Editing an antibody against a Flavobacteriia protein

The target is the carboxypeptidase regulatory-like domain-containing protein of Flavobacteriia bacterium 40-80, possibly just one domain of it: MKSSNKYILFVLVFVVAFFTGCKPKKDTVAKIYVYNNTNKVIPECRVVLWGKASPDGKGQENVVIYETAYTNSAGEAVFYFSELYQKGMAGVAILNIEAKKGNYNGSGIIKVEEEITNEATVYIAP

The starting antibody Fv, numbered sequentially along each chain, is: VH: EVQLVESGGGVVQPGRSLRLSCAASGFALLLYPMHWVRQAPGKGPEWVAVIQLSSSNKHSADSVKGRFTISRDNSFNTLYLQMNSLGPEDTAVYYCAREKLWIGPSPFDFVLDFWGQGTLVTVSS VL: QSVLTQPPSVSGAPGQRVTISCTGSSSNIDDLDDVHWYQQLPGRAPKLLIFDDDKRPSGVPDRFSGSKSGTSASLAITGLQTEDEAYYYCQSDGGSGNPAVFGGGTKVTVL

Folding the sequences together gives this model.
């Protein structure tokens, strides 16, 4: 009877591990919304995310992040971080946001976590 | 020694495609934003495209948007430019260039601290 | 037509000072948009000469200097030498989602 319970436990562990190993890995994305000081979306705005991230999750500063993207017609700048996580970026990164179009600029902060779409909003003004 | 060597240029007819390559040595390509810049005969340089540290994060000039695609293969330390639907206005020397890593309080500008010798693309009928 | 305007040529005798202007708009050249300068020798690729308005990379002689005021930038060459005969291009922000524009270039001729 005790050996039967051990086999049941092992079977359940294998089944759970098998199913969890089959699900697709989600993209790691950062999406920055840019508005002006009258709450209108700002297309064609340059957005920079920059900061330091630990490649092993220990908080050691080994990687400098500096990424640039432009807002689309909906005022969204999209950053794809999945490749950086494959190459050793790990855990949570706190990045600075800088946005600029013409004489208008603004700043903010975004927290980037794996396998989700991370979002933040920045307002730009003269 | 940092080196950038472009290849794949040549003479093509309008409407055709070319793929340019840029072999990098002396540094790891994946650690730098990389650019393509072109220069038509007798003209100043014209920025074409950038690829960031994340290969999915890329941007192209309006004049080539939808026709040109920048990419890279970090395993071979090589940058690419796929050029489709070529026209006479695309005739130029094409340079790959390395962006100087940001070191100041102004993160918006980029500067190209190293350029290859270029590859000539001629589009003629 | 280049968004950044440079004179097509300047000239000077050896030892003289020449300056090259680069004029844009507030969306191309302002307090937030640095200007960069490149030297292109005949038949060669451009080479970074001045970055961030006035900074010299290692190996660039101190007779090259840059400055910016309003919507205009200037490259100065003092003690002009025959090897300075080249084209010089300025670069700044494109202002509308284009991250870089270059001037049309200035040919420096040493008399």
């Amino acid at each position: 009877m005790k050996s039967s319970n051990k086999y049941i436990l092992f079977v359940l562990v294998f089944v759970v591990a098998f199913f969890t190993g089959c699900k697709p890995k989600k993209d790691t994305v950062a999406k920055i919304y840019v508005y002006n000081n009258t709450n209108k979306v700002i297309p064609e705005c340059r957005v920079v995310l920059w900061g330091k991230a630990s490649p092993d999750g220990k908080g050691q500063e080994n990687v400098v992040i500096y990424e640039t993207a432009y807002t689309n017609s909906a005022g969204e700048a999209v950053f794809y971080f999945s490749e950086l996580y494959q190459k050793g970026m790990a855990g949570v990164a706190i990045l600075n946001i800088e946005a600029k179009k013409g004489n208008y600029n603004g700043s903010g902060i975004i927290k980037v976590e794996e396998e989700i779409t991370n979002e933040a909003t920045v307002y730009i003004a003269p | 020694e940092v080196q950038l060597v472009e290849s794949g240029g040549g003479v093509v007819q309008p409407g055709r495609s070319l793929r340019l390559s840029c072999a990098a040595s002396g540094f790891a390509l994946l650690l730098y934003p990389m650019h393509w810049v072109r220069q038509a005969p007798g003209k100043g340089p014209e920025w074409v495209a950038v690829i960031q540290l994340s290969s999915s994060n890329k941007h192209s000039a309006d004049s080539v948007k939808g026709r040109f695609t920048i990419s890279r293969d970090n395993s071979f330390n090589t940058l690419y430019l796929q050029m489709n639907s070529l026209g006479p206005e695309d005739t130029a020397v094409y340079y790959c260039a390395r962006e100087k890593l940001w070191i100041g309080p102004s993160p918006f500008d980029f500067v190209l601290d190293f350029w290859g010798q270029g590859t000539l693309v001629t589009v003629s009928s | 037509q280049s968004v950044l305007t440079q004179p097509p040529s300047v000239s000077g005798a050896p030892g003289q000072r020449v300056t090259i202007s680069c004029t844009g708009s507030s969306s191309n050249i302002d307090d937030l948009d640095d200007v960069h300068w490149y030297q292109q020798l005949p038949g060669r690729a451009p080479k970074l000469l001045i970055f961030d308005d006035d900074k010299r990379p290692s190996g660039v002689p101190d007779r090259f200097s840059g400055s910016k005021s309003g919507t205009s930038a200037s490259l100065a060459i003092t003690g002009l030498q025959t090897e300075d005969e080249a084209y010089y291009y300025c670069q700044s922000d494109g202002g509308s989602g284009n991250p870089a524009v270059f001037g049309g270039g200035t040919k420096v001729t040493v008399l």

All structures and binding effects here are predicted by computation, not measured in a laboratory.

What does heavy-chain Ser55Asn do in CDR-H2? The mutant ranks about the same as its parent, the starting design. Serine and asparagine both hydrogen-bond through their backbone to the target's helical Glu83, which probably makes the swap easy to tolerate. Heavy-chain Leu53 also gains packing against target Glu67, to no evident benefit. The parent stays.

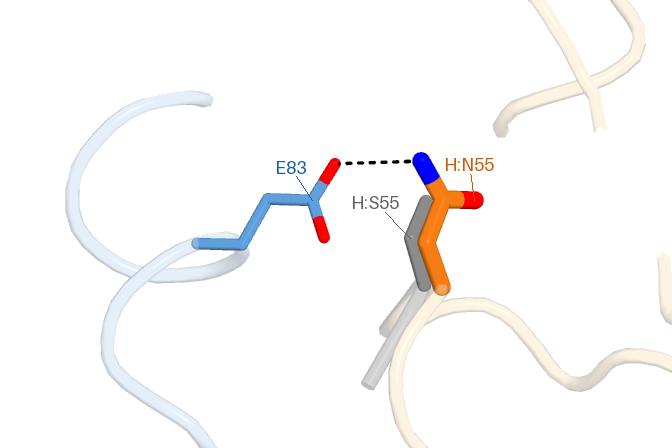
Heavy-chain Ser55Asn beside target Glu83, with the old side chain gray, the new one orange and target residues blue. The close-ups each come from a single predicted structure, whose polar contacts are dashed; the description keeps to bonds found in a majority of the models.

How do heavy-chain Leu53Tyr and Ser56Leu fare with light-chain Asp93Lys? This is a poorer predicted binder, and it is dropped. In the parent's CDR-H2, the Leu53 backbone bonds to target Glu67 and Ser56 rests against target Tyr80, while Asp93 in CDR-L3 forms salt bridges with target Arg46 and Lys100. The mutant has no reliable pose to compare. Putting lysine beside positive residues is a plausible cause, though the other edits may contribute.

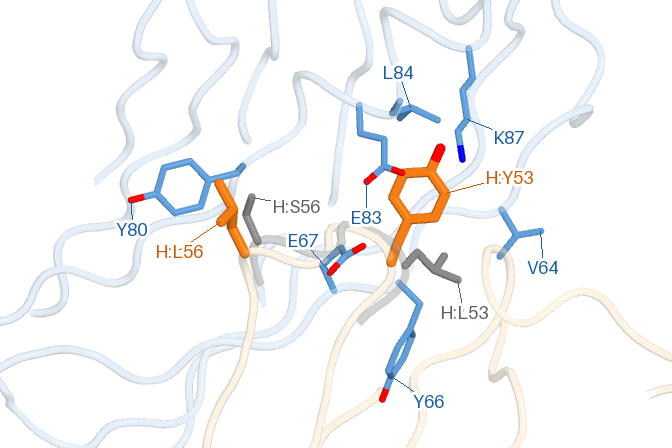
Heavy-chain Leu53Tyr and Ser56Leu near target Glu67, Tyr80 and Glu83.

What follows from heavy-chain Phe108Leu with light-chain Asp33Glu and Ser96Thr? The mutant ranks worse and cannot be placed confidently on the target, so the parent remains. Phe108 in CDR-H3 ordinarily lies against target Val48, Glu98, Ala99 and Lys100. Asp33 in CDR-L1 pairs with that same lysine, and Ser96 in CDR-L3 only grazes target Glu44. Leucine may cover less surface than the ring, and the longer glutamate may misplace its charge, but the effects cannot be separated.

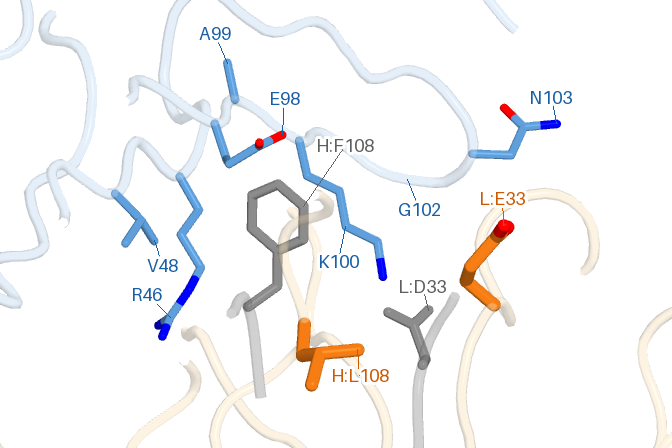
Heavy-chain Phe108Leu and light-chain Asp33Glu near target Arg46, Val48, Glu98 and Lys100.

What about light-chain Ser96Phe alone? It ranks better and becomes the parent. Where serine hardly reached the target, phenylalanine packs against Glu44 and Tyr70, suggesting that a broad ring suits this strand surface. The pose also shifts. On the heavy chain, Ile103 gains contact with target Trp50, while Ser56 loses its packing on target Tyr80, Trp102 leaves target Tyr66, and Phe108 loses a backbone hydrogen bond to target Arg46. The gain therefore reflects the whole rearrangement.

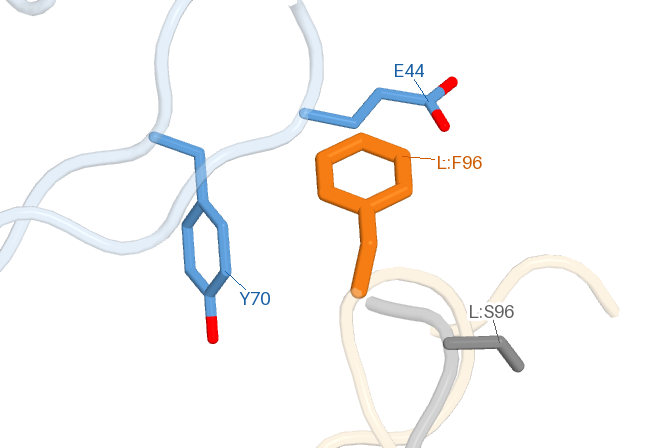
Light-chain Ser96Phe with target Glu44 and Tyr70, the old binder laid onto the new pose.

How does the new parent respond to heavy-chain Leu30Ile and Phe108Leu with light-chain Phe96Ile? The result is a poorer predicted binder with an uncertain pose, and it is not kept. Leu30 in CDR-H1 has no lasting target contact, whereas both phenylalanines pack against the target's strands. Replacing flat rings with smaller, branched side chains probably costs packing, although no single edit can be blamed.

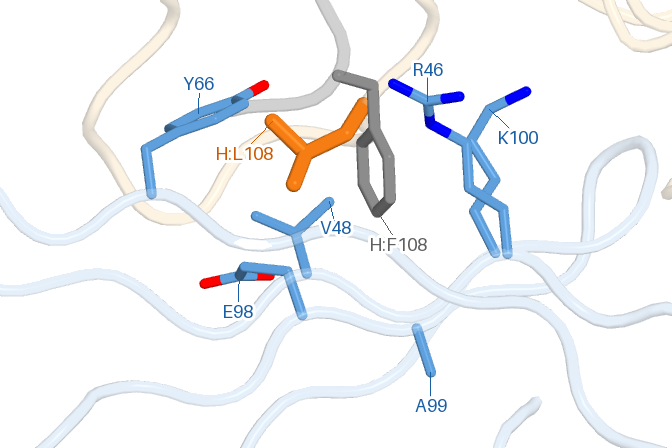
Heavy-chain Phe108Leu among target Arg46, Val48, Glu98, Ala99 and Lys100.

What happens with heavy-chain Ser56Arg in CDR-H2? This mutant is a better predicted binder and takes over as parent. Serine only brushes target Tyr80, but arginine packs along that ring and forms a salt bridge with Asp27 in a target loop. Its length and positive tip seem to serve both purposes. Nearby contacts adjust: heavy-chain Trp102 settles on target Trp50 and Tyr66, heavy-chain Ile103 leaves Trp50, and heavy-chain Asn57 loses a bond to the backbone of target Thr68. The gain comes despite heavy-chain Arg72 approaching the like-charged target Lys87.

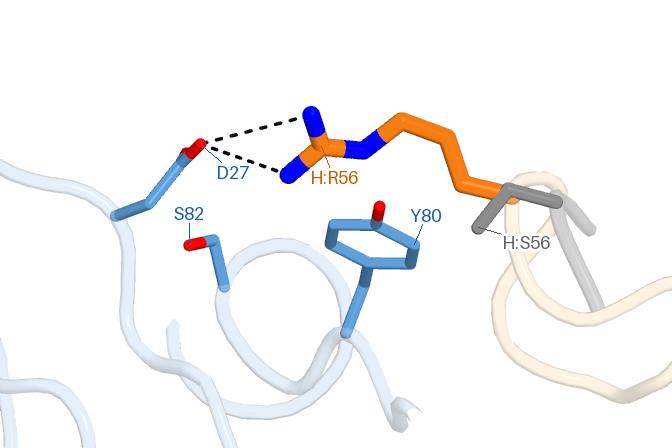
Heavy-chain Ser56Arg with target Asp27, Tyr80 and Ser82.

What is the effect of heavy-chain Phe108Gly? It ranks far worse and is discarded. Phenylalanine packs against target Arg46, Val48, Glu98, Ala99 and Lys100, and its backbone bonds to Arg46. Glycine keeps none of this, making only slight contact with target Tyr66, and neighbouring heavy-chain Pro107 loses its backbone bond to that tyrosine. Long charged side chains offer nonpolar stems for a ring to lie on, and this isolated edit suggests that Phe108 both covers them and steadies CDR-H3.

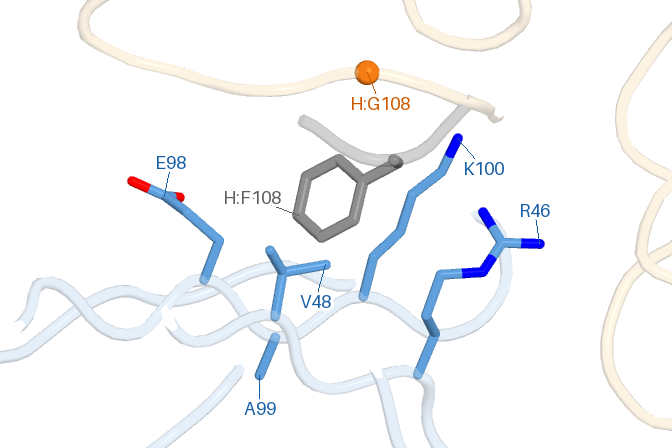
Heavy-chain Phe108Gly with target Arg46, Val48, Glu98, Ala99 and Lys100.

Where do heavy-chain Ser54Val and Asp109Ile with light-chain Pro99Glu lead? They give a much poorer predicted binder with no dependable pose, leaving the parent in place. Ser54 in CDR-H2 hydrogen-bonds to the backbone of target Tyr80, which valine's side chain cannot do. Asp109 in CDR-H3 lightly touches target Tyr66, and Pro99 in CDR-L3 skims target Arg46 and Tyr70. The missing hydroxyl is one possible cause, but lost charge or altered loop shape could matter too.

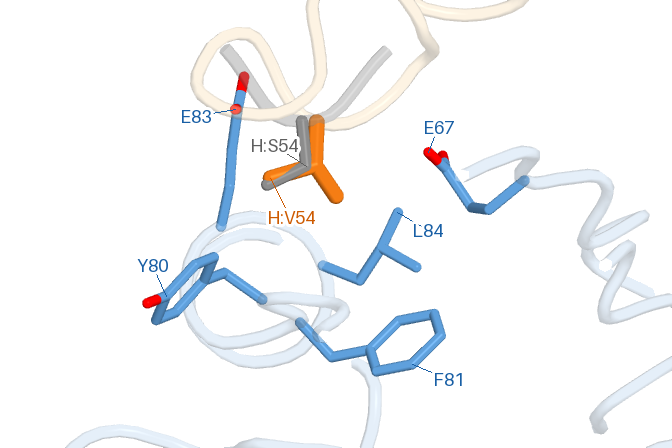
Heavy-chain Ser54Val near target Glu67, Tyr80 and Glu83.

How do heavy-chain Asn57Tyr and Trp102Leu combine with light-chain Pro99Val? The mutant ranks far worse, its placement is unresolved, and it is set aside. Asn57 in CDR-H2 packs on target Phe79 and hydrogen-bonds to target Glu67 and the Tyr80 backbone, a setting that bulky tyrosine may not fit. The mutant also removes the Trp102 ring from target Trp50 and Tyr66 and replaces the rigid proline, so the cause remains open.

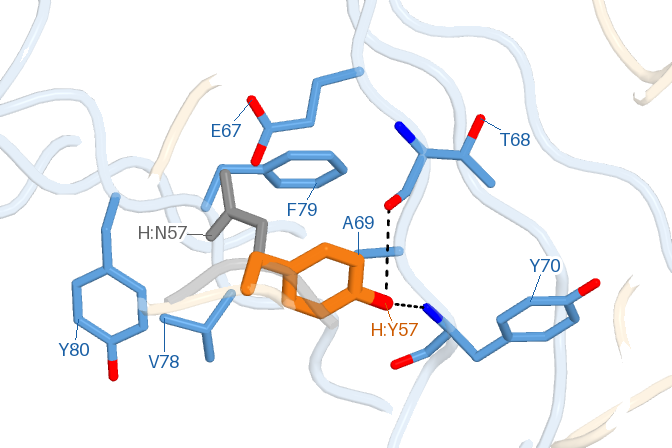
Heavy-chain Asn57Tyr near target Glu67, Val78, Phe79 and Tyr80.

What comes of heavy-chain Leu31Asn, Gln52Gly and Trp102Asn? The ranking is essentially unchanged, and the parent is retained. Position 31 in CDR-H1 loses contact with target Tyr7, position 52 in CDR-H2 leaves target Thr68, and position 102 in CDR-H3 gives up its aromatic packing, merely grazing target Tyr66. Meanwhile heavy-chain Pro33, Asn57 and Ile103 pick up target Tyr66, Glu67 and Val64, respectively, and heavy-chain Arg72 is no longer close to target Lys87. These changes may offset the losses, so the tryptophan appears dispensable in this combination.

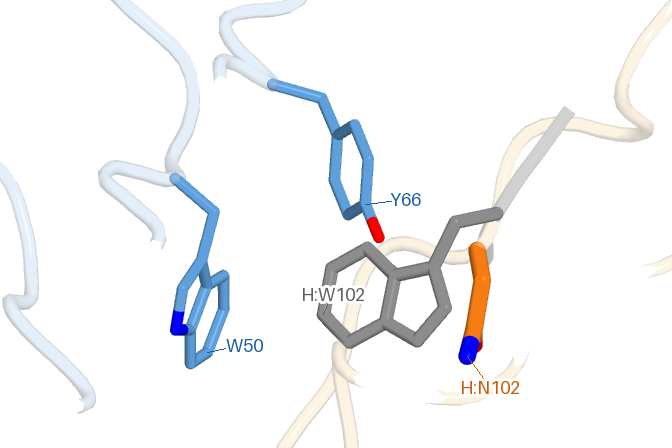
Heavy-chain Trp102Asn with target Trp50 and Tyr66.

How does heavy-chain His59Lys in CDR-H2 compare? It is a poorer predicted binder and goes no further. Histidine packs against target Tyr70, while lysine finds no steady partner, suggesting that a compact ring fits here better than a flexible charged chain. Heavy-chain Trp102 also loses target Trp50, and a new hydrogen bond from heavy-chain Ser54 to target Glu67 does not compensate.

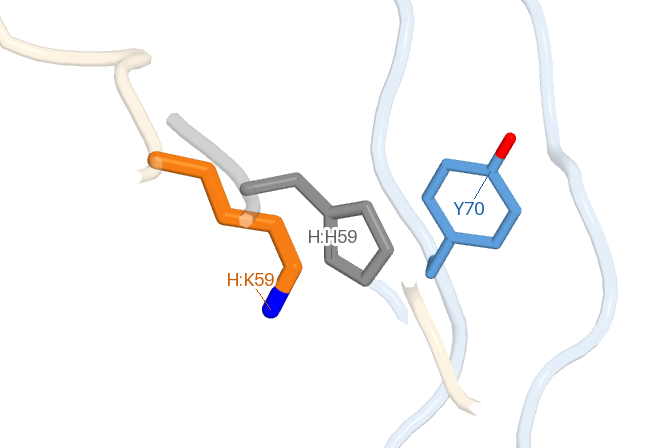
Heavy-chain His59Lys beside target Tyr70.

What do heavy-chain Gln52Gly, Asn57Gln and Ile103Leu do together? The mutant ranks far better and is the new parent. Gln57 gives up asparagine's hydrogen bond to target Glu67 and packs against it instead. It keeps the contacts with target Phe79 and the Tyr80 backbone, and adds a bond to the backbone of target Val78. Gly52 loses the packing on target Thr68 but may make room, and position 103 in CDR-H3 has no steady contact before or after. Heavy-chain Leu53 gains target Glu67, while heavy-chain Leu30 leaves target Lys87. The longer amide's reach to the strand backbone is an attractive explanation, but the credit belongs to the set.

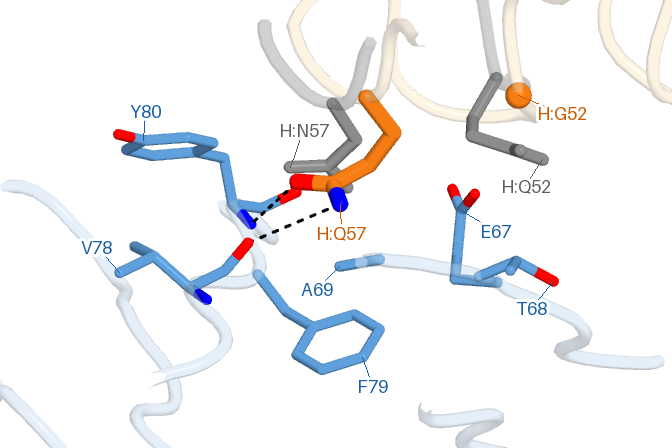
Heavy-chain Asn57Gln and Gln52Gly near target Glu67, Thr68, Val78, Phe79 and Tyr80.

What does heavy-chain Glu99Ile do in CDR-H3? It ranks worse, so the parent stands. Isoleucine packs on target Tyr66, which glutamate scarcely touches, and heavy-chain Leu53 and Pro107 gain target Leu84 and Trp50, respectively. However, light-chain Phe96 loses its packing on target Tyr70. That loss may outweigh the gains, though the contacts do not settle it.

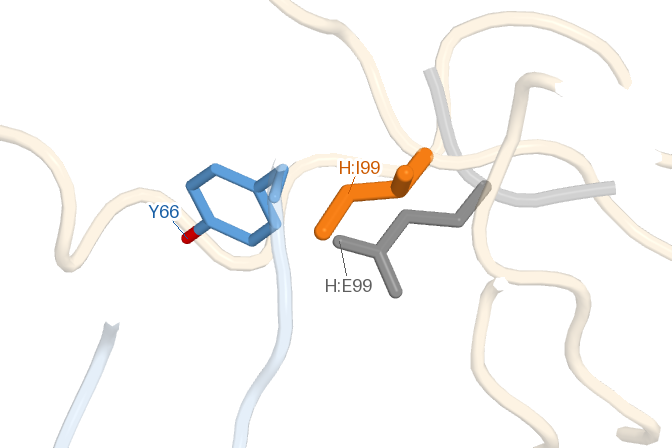
Heavy-chain Glu99Ile beside target Tyr66.

And heavy-chain Glu99His? This is a better predicted binder, and it replaces the parent. Histidine also packs on target Tyr66, and heavy-chain Leu53 trades its packing on target Glu67 for Leu84, but light-chain Phe96 keeps target Tyr70. Since isoleucine likewise removes the negative charge and reaches Tyr66, neither feature alone explains the gain. A flat, polar ring may fit here with less disturbance.

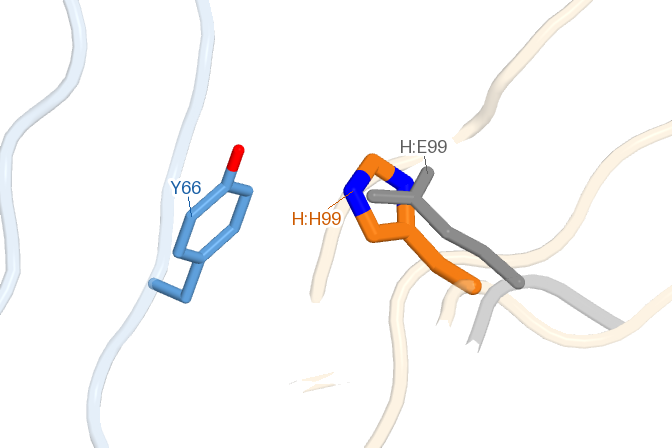
Heavy-chain Glu99His beside target Tyr66.

What results from light-chain Pro99Thr in CDR-L3? The mutant ranks worse and is not carried forward. Proline only skims target Arg46 and Tyr70, whereas threonine hydrogen-bonds to Tyr70, as does the backbone of light-chain Gly95. Heavy-chain Phe108 gains packing on target Arg46, but heavy-chain Asp109 loses its salt bridge to that arginine. The lost charge pair, or a looser loop without proline, may cost more than the new bonds return.

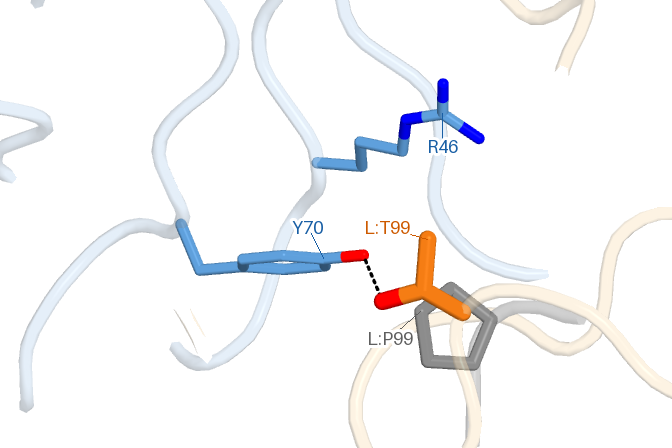
Light-chain Pro99Thr with target Arg46 and Tyr70.

The best design overall carries heavy-chain Gln52Gly, Ser56Arg, Asn57Gln, Glu99His and Ile103Leu with light-chain Ser96Phe. It ranks far better than the start and has a confidently predicted interface: VH: EVQLVESGGGVVQPGRSLRLSCAASGFALLLYPMHWVRQAPGKGPEWVAVIGLSSRQKHSADSVKGRFTISRDNSFNTLYLQMNSLGPEDTAVYYCARHKLWLGPSPFDFVLDFWGQGTLVTVSS VL: QSVLTQPPSVSGAPGQRVTISCTGSSSNIDDLDDVHWYQQLPGRAPKLLIFDDDKRPSGVPDRFSGSKSGTSASLAITGLQTEDEAYYYCQSDGGFGNPAVFGGGTKVTVL

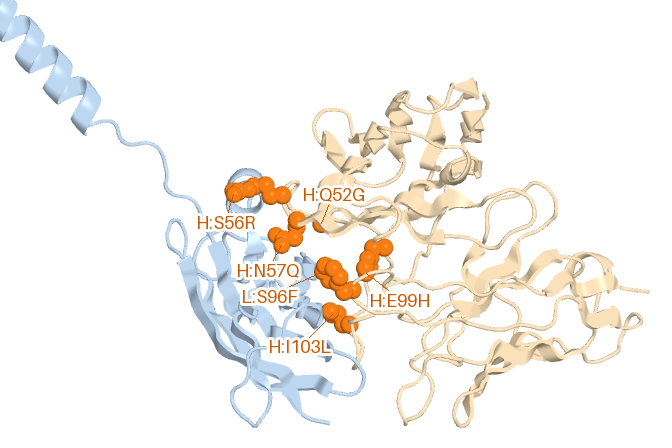
The whole final complex, with the target pale blue, the binder pale orange and side chains that differ from the start as orange spheres.

For this target, the predictions favor rings laid against its strands: heavy-chain Phe108 over target Val48 and Glu98 to Lys100, heavy-chain His99 on target Tyr66, and heavy-chain His59 and light-chain Phe96 on target Tyr70. In CDR-H2 they favor a long positive side chain at heavy-chain 56, reaching target Asp27 across Tyr80. The best design also bonds to the target backbone around Val78 and Tyr80 through heavy-chain Ser54 and Gln57, the latter accompanied by Gly52 and Leu103. It meets target Arg46 and Lys100 with acidic residues at light-chain 33 and 93 and heavy-chain 109, although these are not tested singly.

The predictions disfavor removing the ring at heavy-chain 108, lysine at heavy-chain 59, isoleucine at heavy-chain 99 and threonine in place of light-chain Pro99. More tentatively, they argue against positive charge at light-chain 93 and a bulky ring at heavy-chain 57.